Designing a nanobody against a DUF6941 family protein

The target, a DUF6941 family protein from Bacillales, has this sequence: MNSQLLCCDNIEFNKQESYHVLGRVINRLDISTMPKVIEFYVLIKLFDIEPNKTYEVELQLKDSEERLFSYTEKIILYNRRMPEQVQGVDFSTPMKAVITKCGNYNVELFIDGKIATSYPIYVCN

The starting binder, a 122-residue nanobody, has this one: QVQLVESGGGLVQAGGSLRLSCAASGSSISDYIMGWYRQAPGKQRELVAVIDSDGDTFYADSVEGRSTISSDNAKNTVYLQLSSLKPEDTAVYYCNAILPSWGQNGGGRGYWGQGTQVTVSS

In silico complex, binder last:
């Protein structure tokens, strides 16, 4: 199994054709004052998954000292690919957090309670 | 928040049939991806069948051709019809509801029932 994250300033989902439209890929968030509410969007891409298994995933936003600033509810994901495709699913969700200090943060993906991958974002003014 | 109650499990002879029911309350099933999962002793929980909010169905290979998932929105109930039952179908069967985020038919916030036991004797 493989997992990927992308963080964007916006993500929209087209239900009719089942695709995501990504805004700007972010590596940093500029804020003028603190504390500040930030909001960004995360694309979770899973592939090479078992077609008959569900995956319980969670995103967590942590600083460089592993302090938790935000988390999602647990999300159940399952295969959305046809049998001839590489089995997988794409899922997007917003994340929102109150930021109280500058620094490097990581968006961490947990799959069935185990860390799978992370995405760094620098936050400051 | 949706609550789910399964029924219709029991003991059945191999080759027989059962219809499992999942009664939902608190929300309309038409907003959810509804599914049936099963867990045999010592195994991980596995997908059996899914019906999404658009009515499209998905079946595990092990039950394809022997199962039908359906919904009755008026009764707020999802069904799993199992036929040609085999001893390897013995498991606890769980109903699942997934609230799709922005209409995404690949996942969302999940809710589980308490399960109903199906035992297939040879």
């Amino acid at each position: 199994m493989n997992s990927q994250l992308l963080c964007c300033d916006n993500i929209e989902f087209n239900k009719q054709e089942s695709y995501h439209v990504l805004g700007r890929v972010i590596n940093r968030l500029d804020i003028s004052t603190m504390p500040k509410v930030i909001e960004f969007y995360v694309l979770i891409k899973l592939f090479d998954i078992e077609p008959n298994k569900t995956y319980e995933v969670e995103l967590q936003l942590k600083d460089s000292e592993e302090r938790l600033f935000s988390y999602t509810e647990k999300i159940i994901l399952y295969n959305r690919r046809m049998p001839e495709q590489v089995q997988g699913v794409d899922f997007s969700t917003p994340m929102k957090a109150v930021i109280t200090k500058c620094g490097n943060y990581n968006v961490e993906l947990f799959i069935d309670g185990k860390i799978a991958t992370s995405y760094p974002i620098y936050v400051c003014n | 928040q949706v609550q789910l109650v399964e029924s219709g499990g029991g003991l059945v002879q191999a080759g027989g049939s059962l219809r499992l029911s999942c009664a939902a309350s608190g929300s309309s099933i038409s907003d959810y991806i509804m599914g049936w999962y099963r867990q045999a002793p010592g195994k991980q929980r596995e997908l059996v069948a899914v019906i999404d909010s658009d009515g499209d169905t998905f079946y595990a290979d092990s039950v394809e051709g022997r199962s039908t998932i359906s919904s009755d929105n008026a009764k707020n109930t999802v069904y799993l019809q199992l036929s040609s039952l085999k001893p390897e179908d013995t498991a606890v069967y769980y109903c699942n509801a997934i609230l799709p985020s922005w209409g995404q038919n690949g996942g969302g916030r999940g809710y589980w029932g308490q399960g109903t036991q199906v035992t297939v004797s040879s």

The site includes strand residues Phe13, Ser18, His20, Ile75 to Leu77 and Val89 to Pro94, along with loop residues Lys15, Pro51 to Thr54, Glu73, Lys74, Tyr78, Arg80 and Arg81. Numbering runs sequentially along each chain and follows no antibody scheme. All structures and binding outcomes here are computed, and none has been measured.

The first design changes glycine 110 to tyrosine in CDR3, the nanobody's third binding loop, and scores below the start. Neither version settles into a reliable pose on the target, so contacts cannot say why.

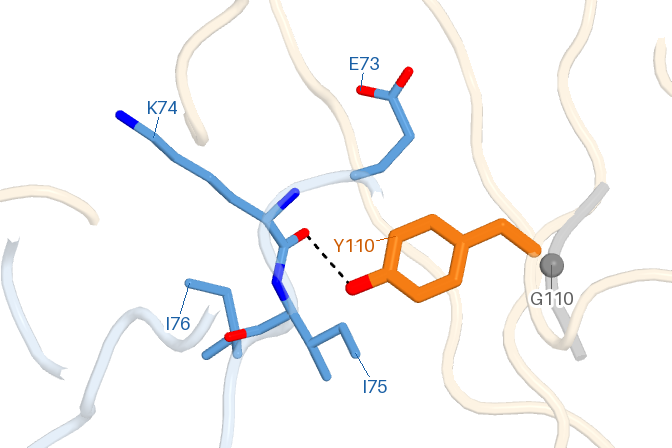
Glycine 110 to tyrosine near target Glu73 to Ile76, with the old binder overlaid on the new pose, the old residue gray, the new one orange and target residues blue. The close-ups each come from a single predicted structure, whose polar contacts are dashed; only those that persist from model to model count as bonds in the text.

Changing asparagine 105 to methionine and arginine 109 to lysine, both in CDR3, leaves computed binding about level. The pose remains uncertain, and the starting design stays.

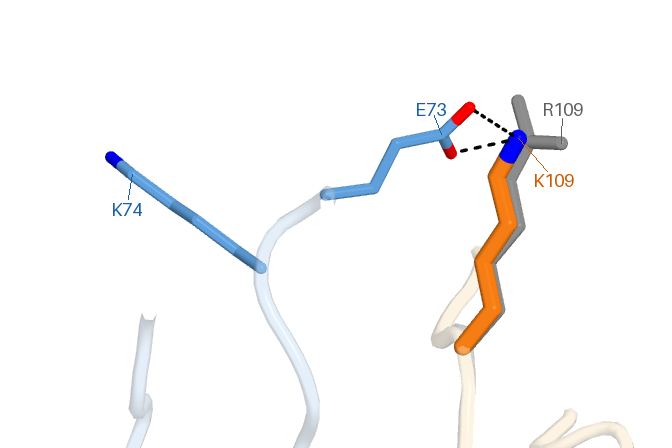
Arginine 109 to lysine, with target Glu73 and Lys74.

With phenylalanine 58 to tryptophan in CDR2 and asparagine 105 to glutamine, computed binding goes down. Both side chains grow, but there is no dependable interface in which to judge either.

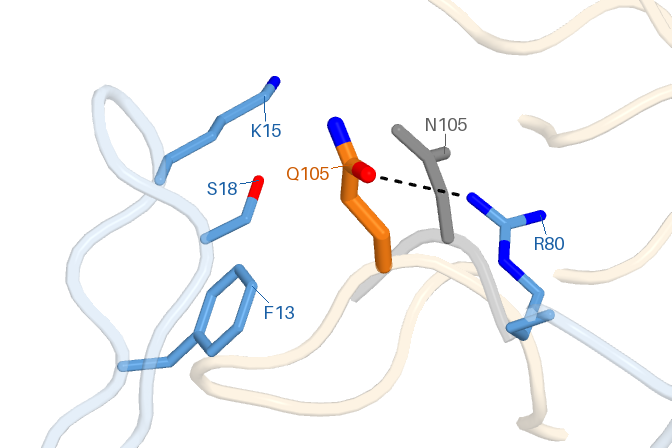
Asparagine 105 to glutamine, with target Phe13, Lys15, Ser18 and Arg80.

Glycine 107 to leucine, in CDR3, is expected to hurt. Leucine allows fewer backbone shapes than glycine, which may matter, though the binder's placement is still unresolved.

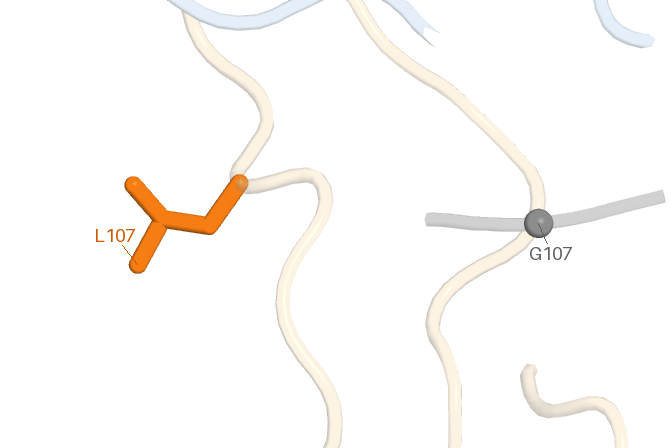
Glycine 107 to leucine, with the old binder overlaid on the new pose and no target residue close enough to draw.

Glycine 110 to asparagine is inferior to the start by the score, again without a trustworthy pose. Both an aromatic and a small polar replacement have fallen short here, hinting that glycine's flexibility is useful.

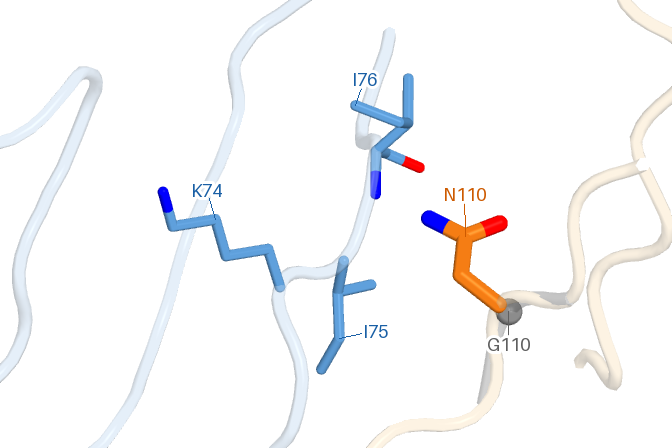
Glycine 110 to asparagine near target Lys74 to Ile76, with the old binder overlaid on the new pose.

Next come serine 101 to asparagine and glycine 103 to glutamine, together expected to reduce affinity. The two added amides in CDR3 bring no well-defined contacts.

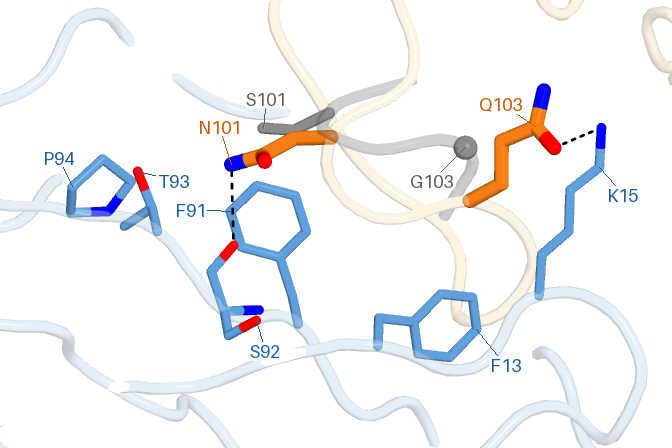
Serine 101 to asparagine and glycine 103 to glutamine, with target Phe13, Lys15 and Phe91 to Pro94.

Asparagine 105 to serine also scores below the start. The shorter side chain leaves the pose unsettled and the loss unexplained.

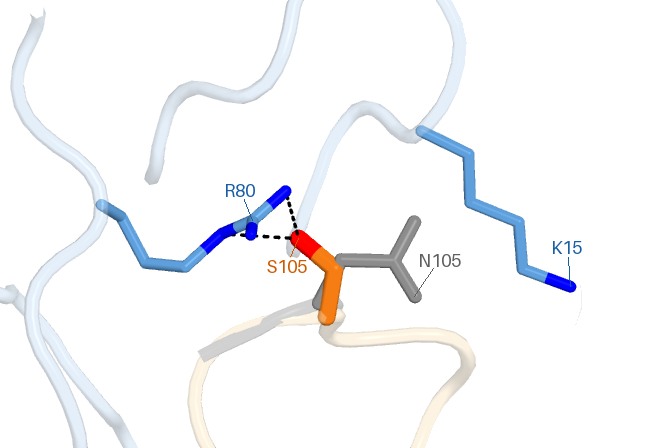
Asparagine 105 to serine, with target Lys15 and Arg80.

With serine 101 to leucine and tryptophan 102 to tyrosine, computed binding goes up sharply. The nanobody now has a credible pose. Its Leu101 rests against the target's Glu73 and Ile75, while its Tyr102 lies against Phe91, Thr93 and Pro94 and hydrogen-bonds to Thr93.

Leucine offers nonpolar surface that serine lacks, and tyrosine combines a smaller ring than tryptophan's with a hydroxyl. Both plausibly suit this largely nonpolar patch, though their contributions cannot be separated. This becomes the best design so far.

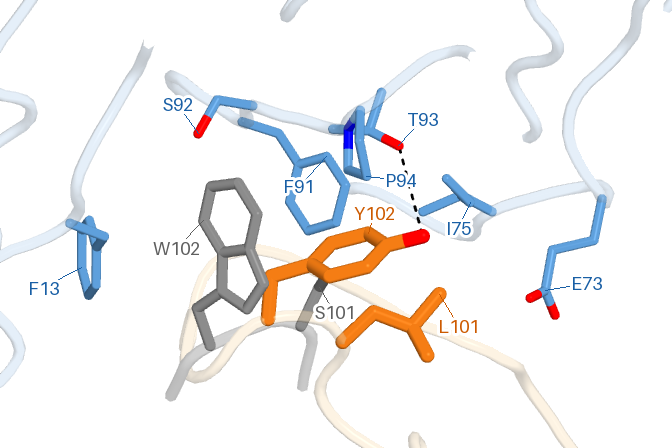
Serine 101 to leucine and tryptophan 102 to tyrosine, with target Phe13, Glu73, Ile75 and Phe91 to Pro94.

Building on it, asparagine 105 to aspartate and glycine 106 to arginine are expected to enhance affinity. Both old residues made backbone hydrogen bonds with the target's Tyr78. In their place, Asp105 leans on target Lys15, and Arg106 stretches across Phe13, Arg80 and Val89 and hydrogen-bonds to the backbone of Asp90. Elsewhere, the binder's Trp112 meets Ile76, while Tyr102 loses its hydrogen bond to Thr93.

Arg106 sits near the target's positive Arg80 and Arg81, so the added packing may outweigh some repulsion, and aspartate's charge should suit Lys15. Both mutations are carried forward.

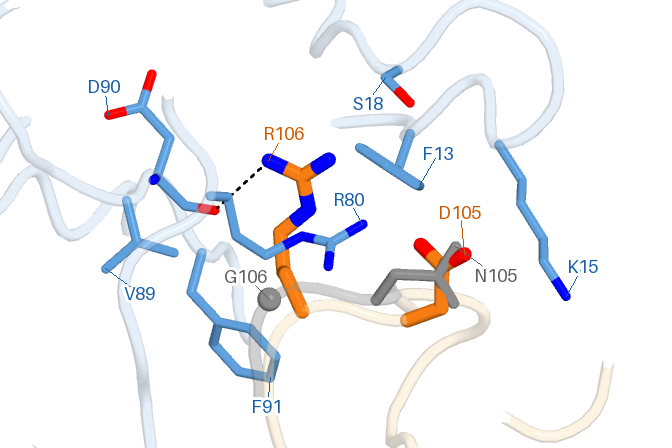
Asparagine 105 to aspartate and glycine 106 to arginine, with target Phe13, Lys15, Arg80, Val89 and Asp90.

Arginine 106 to lysine with glycine 108 to alanine scores far below the best design so far. The pose becomes uncertain. Lysine keeps the charge but lacks the flat, hydrogen-bonding tip of arginine. The binder's Gly108 had a backbone hydrogen bond to the backbone of target Ile76, which even an added methyl group might disturb. Either change could be responsible.

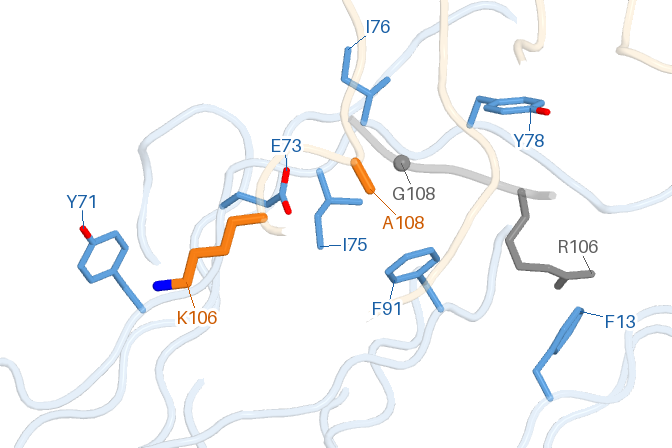
Arginine 106 to lysine and glycine 108 to alanine, overlaid on the earlier pose, with target Phe13, Ile75, Ile76, Tyr78 and Phe91.

Arginine 106 to glutamate with glycine 110 to proline is expected to hurt considerably. Glu106 still touches the target's Phe13, Arg80 and Val89 and removes the like-charge pairing, but the hydrogen bond to Asp90 disappears, as does Asp105's contact with Lys15. Pro110 presses on target Ile76, which glycine only grazed. The lost contacts or proline's rigid backbone may cost more than the charge reversal gains.

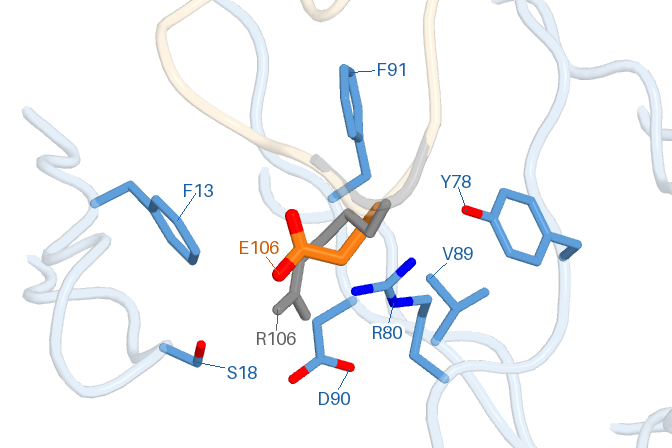
Arginine 106 to glutamate, with target Phe13, Arg80, Val89 and Asp90.

When glutamine 104 to arginine accompanies arginine 106 to lysine, computed binding drops steeply. No reliable pose remains. The binder's Gln104 had nestled against target Phe13, Phe91 and Ser92, hydrogen-bonding to both the backbone and side chain of Ser92. Arginine is longer and cannot accept hydrogen bonds as an amide does, so it may fit poorly. Lys106 has now appeared in two large losses, though never alone.

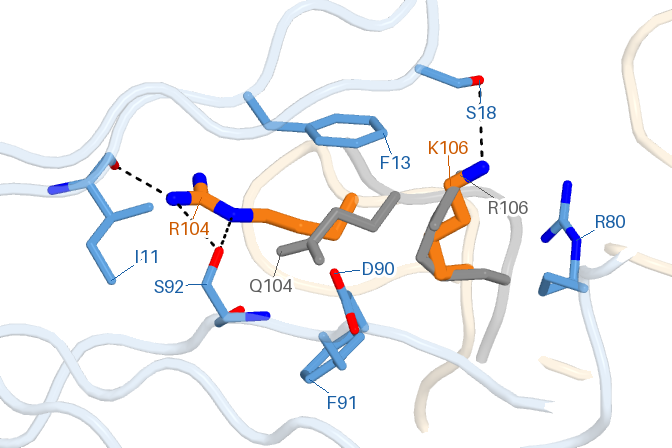
Glutamine 104 to arginine and arginine 106 to lysine, with target Phe13, Arg80, Asp90, Phe91 and Ser92.

Asparagine 96 to phenylalanine, at the base of CDR3, is superior by the score and is kept. Asn96 only brushed the target's Ile76, and Phe96 makes no consistent target contact at all.

The differences lie elsewhere. The binder's framework Arg45 gains a hydrogen bond to Thr54, and in CDR2, Val50 packs against Tyr78 and Asp52 forms a salt bridge with Arg80. Framework Tyr37 loses its contact with Thr54. The ring may act indirectly, supporting the loop or adjusting how the nanobody sits.

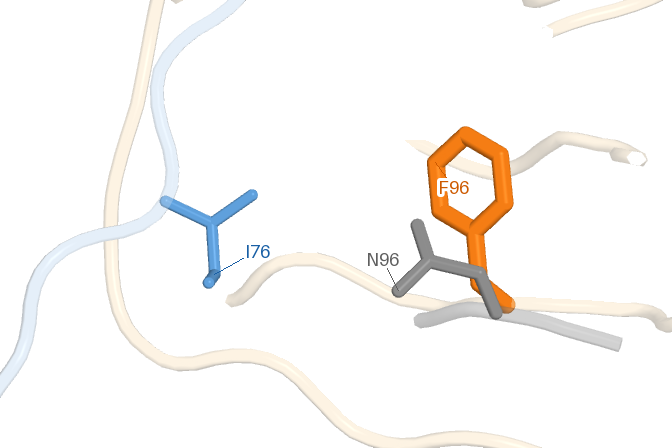
Asparagine 96 to phenylalanine, with target Ile76.

Isoleucine 33 to phenylalanine in CDR1, paired with leucine 101 to glycine, is expected to reduce affinity greatly. The model no longer places the binder with confidence. Ile33 had rested on the target's Tyr78, where a larger ring may crowd, and glycine removes the side chain that lay against Glu73.

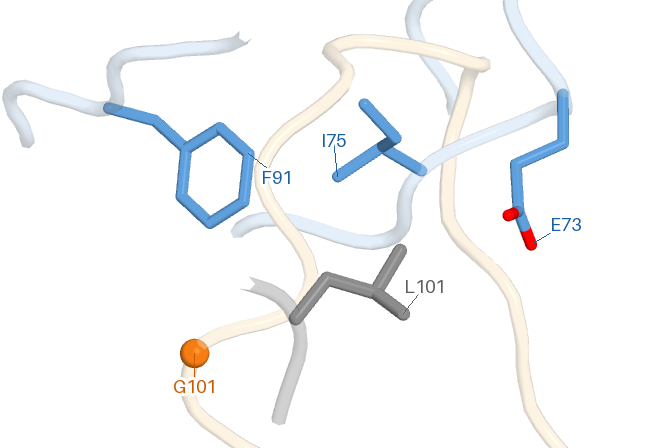
Leucine 101 to glycine, overlaid on the earlier pose, with target Glu73, Ile75 and Phe91.

A design with isoleucine 98 to valine and glycine 103 to leucine, both in CDR3, scores far below the best design so far. Its pose is unresolved. Ile98 spanned the target's Ile76 and Tyr78, and valine is one carbon smaller. Gly103 only skimmed Phe13 and Lys15, but leucine could lack room there or restrict the loop's bend.

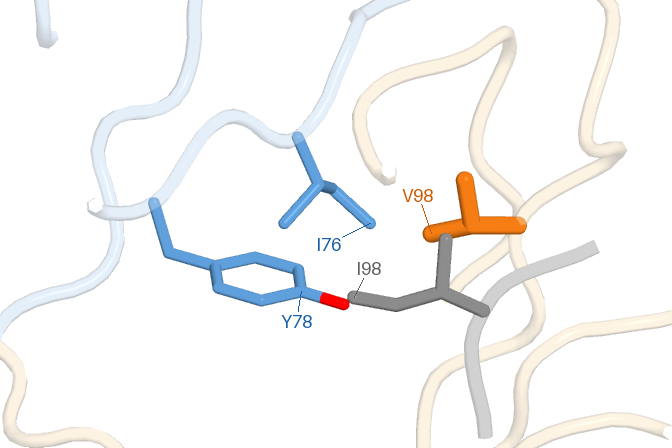
Isoleucine 98 to valine, with target Ile76 and Tyr78.

Computed binding goes down a long way with tyrosine 102 to histidine and glycine 103 to arginine. Again the pose is in doubt. Histidine's smaller, more polar ring may cover the target's Phe91, Thr93 and Pro94 less well, while arginine adds bulk and positive charge near Lys15.

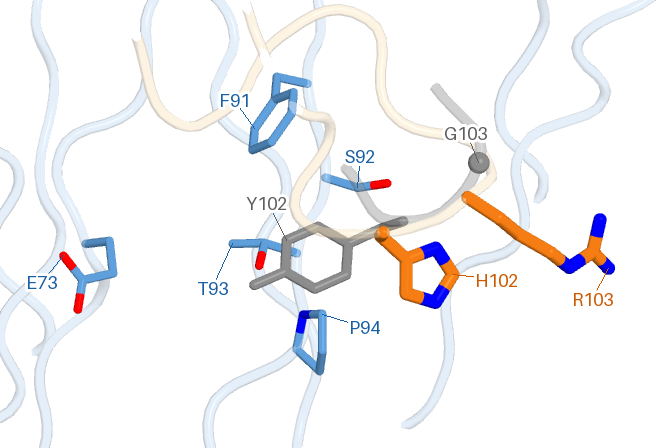
Tyrosine 102 to histidine and glycine 103 to arginine, with target Glu73 and Phe91 to Pro94.

Reverting phenylalanine 96 to asparagine while changing leucine 101 to tyrosine is markedly inferior by the score. The binder loses its defined placement. Earlier designs held a pose with Asn96, so suspicion falls more on Tyr101, whose ring may not fit where leucine met target Glu73. The reversion probably adds to the loss.

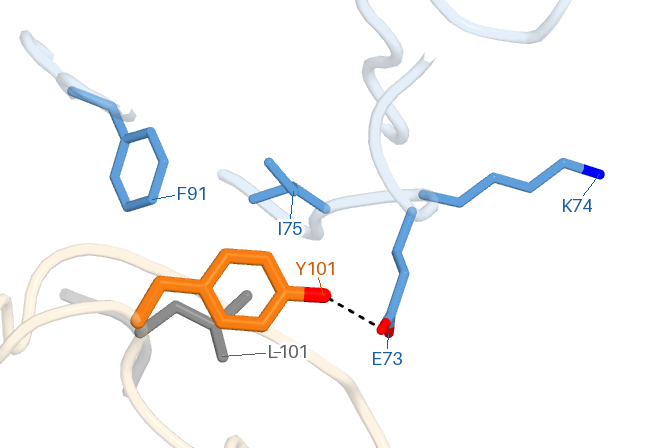
Leucine 101 to tyrosine, with target Glu73 to Ile75 and Phe91.

Phenylalanine 58 to valine with glycine 110 to asparagine is expected to hurt badly. Phe58 lightly touched the target's Pro51 and Asn52, and valine just reaches Asn52. Asn110 packs more closely on target Ile76 than glycine did, but the binder's Trp112 loses its contact there and Arg45 loses its hydrogen bond to Thr54. The mutations may unsettle how the framework sits, though these shifts only partly explain so large a drop.

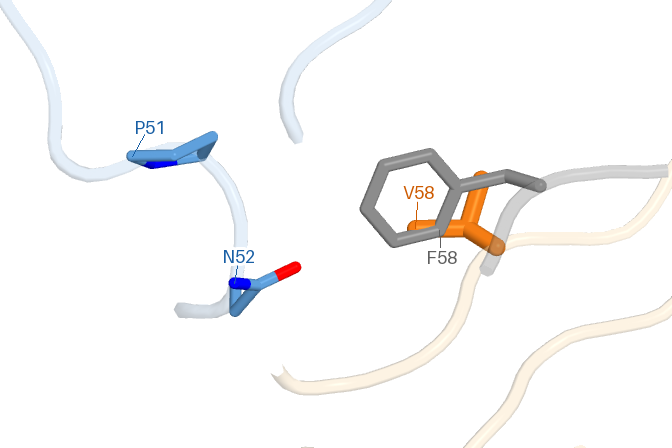
Phenylalanine 58 to valine, with target Pro51 and Asn52.

The best design overall carries Phe96, Leu101, Tyr102, Asp105 and Arg106. It scores far above the start and has a confidently predicted interface. Its sequence is: QVQLVESGGGLVQAGGSLRLSCAASGSSISDYIMGWYRQAPGKQRELVAVIDSDGDTFYADSVEGRSTISSDNAKNTVYLQLSSLKPEDTAVYYCFAILPLYGQDRGGRGYWGQGTQVTVSS

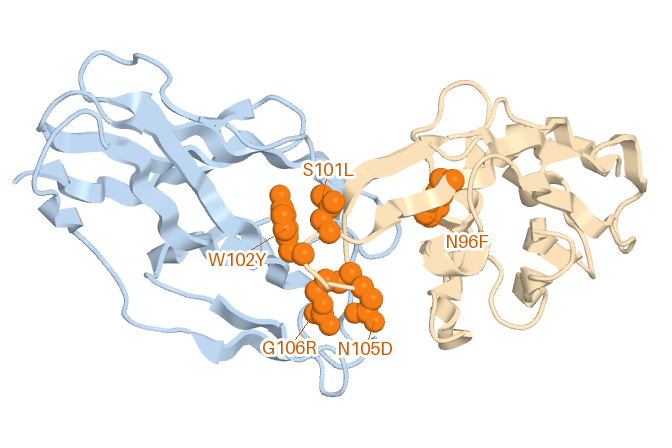
The final complex, with the target pale blue, the binder pale orange and side chains that differ from the start as orange spheres.

Against this target, the predictions favor a binder whose CDR3 covers exposed nonpolar surface and adds well-placed polar contacts. They prefer a medium aliphatic leucine at 101 against target Glu73, an aromatic tyrosine at 102 over Phe91, Thr93 and Pro94, and a glutamine amide at 104 bonding to Ser92. Aspartate at 105 meets Lys15, and a long arginine at 106 lies across Phe13, Arg80 and Val89 despite the nearby positive charge. The backbone of Gly108 bonds to Ile76, and Arg109 forms a salt bridge with Glu73.

The rest of the nanobody supports that loop. Its hydrophobic Ile33, Val50, Ile98 and Trp112 gather around the target's Ile76 and Tyr78, and its acidic Asp52 pairs with Arg80. In the framework, Arg45 bonds to target Thr54, while Leu47 and Ala60 meet Asn52. Phenylalanine is favored over asparagine at 96, apparently through an indirect effect.

The predictions argue against replacing the glycines at 103, 107, 108 and 110, using glycine or tyrosine at 101, and swapping Arg106 for lysine or glutamate. Most of these mutations came in pairs, and those made alone had no reliable pose, so the warnings about individual positions remain tentative.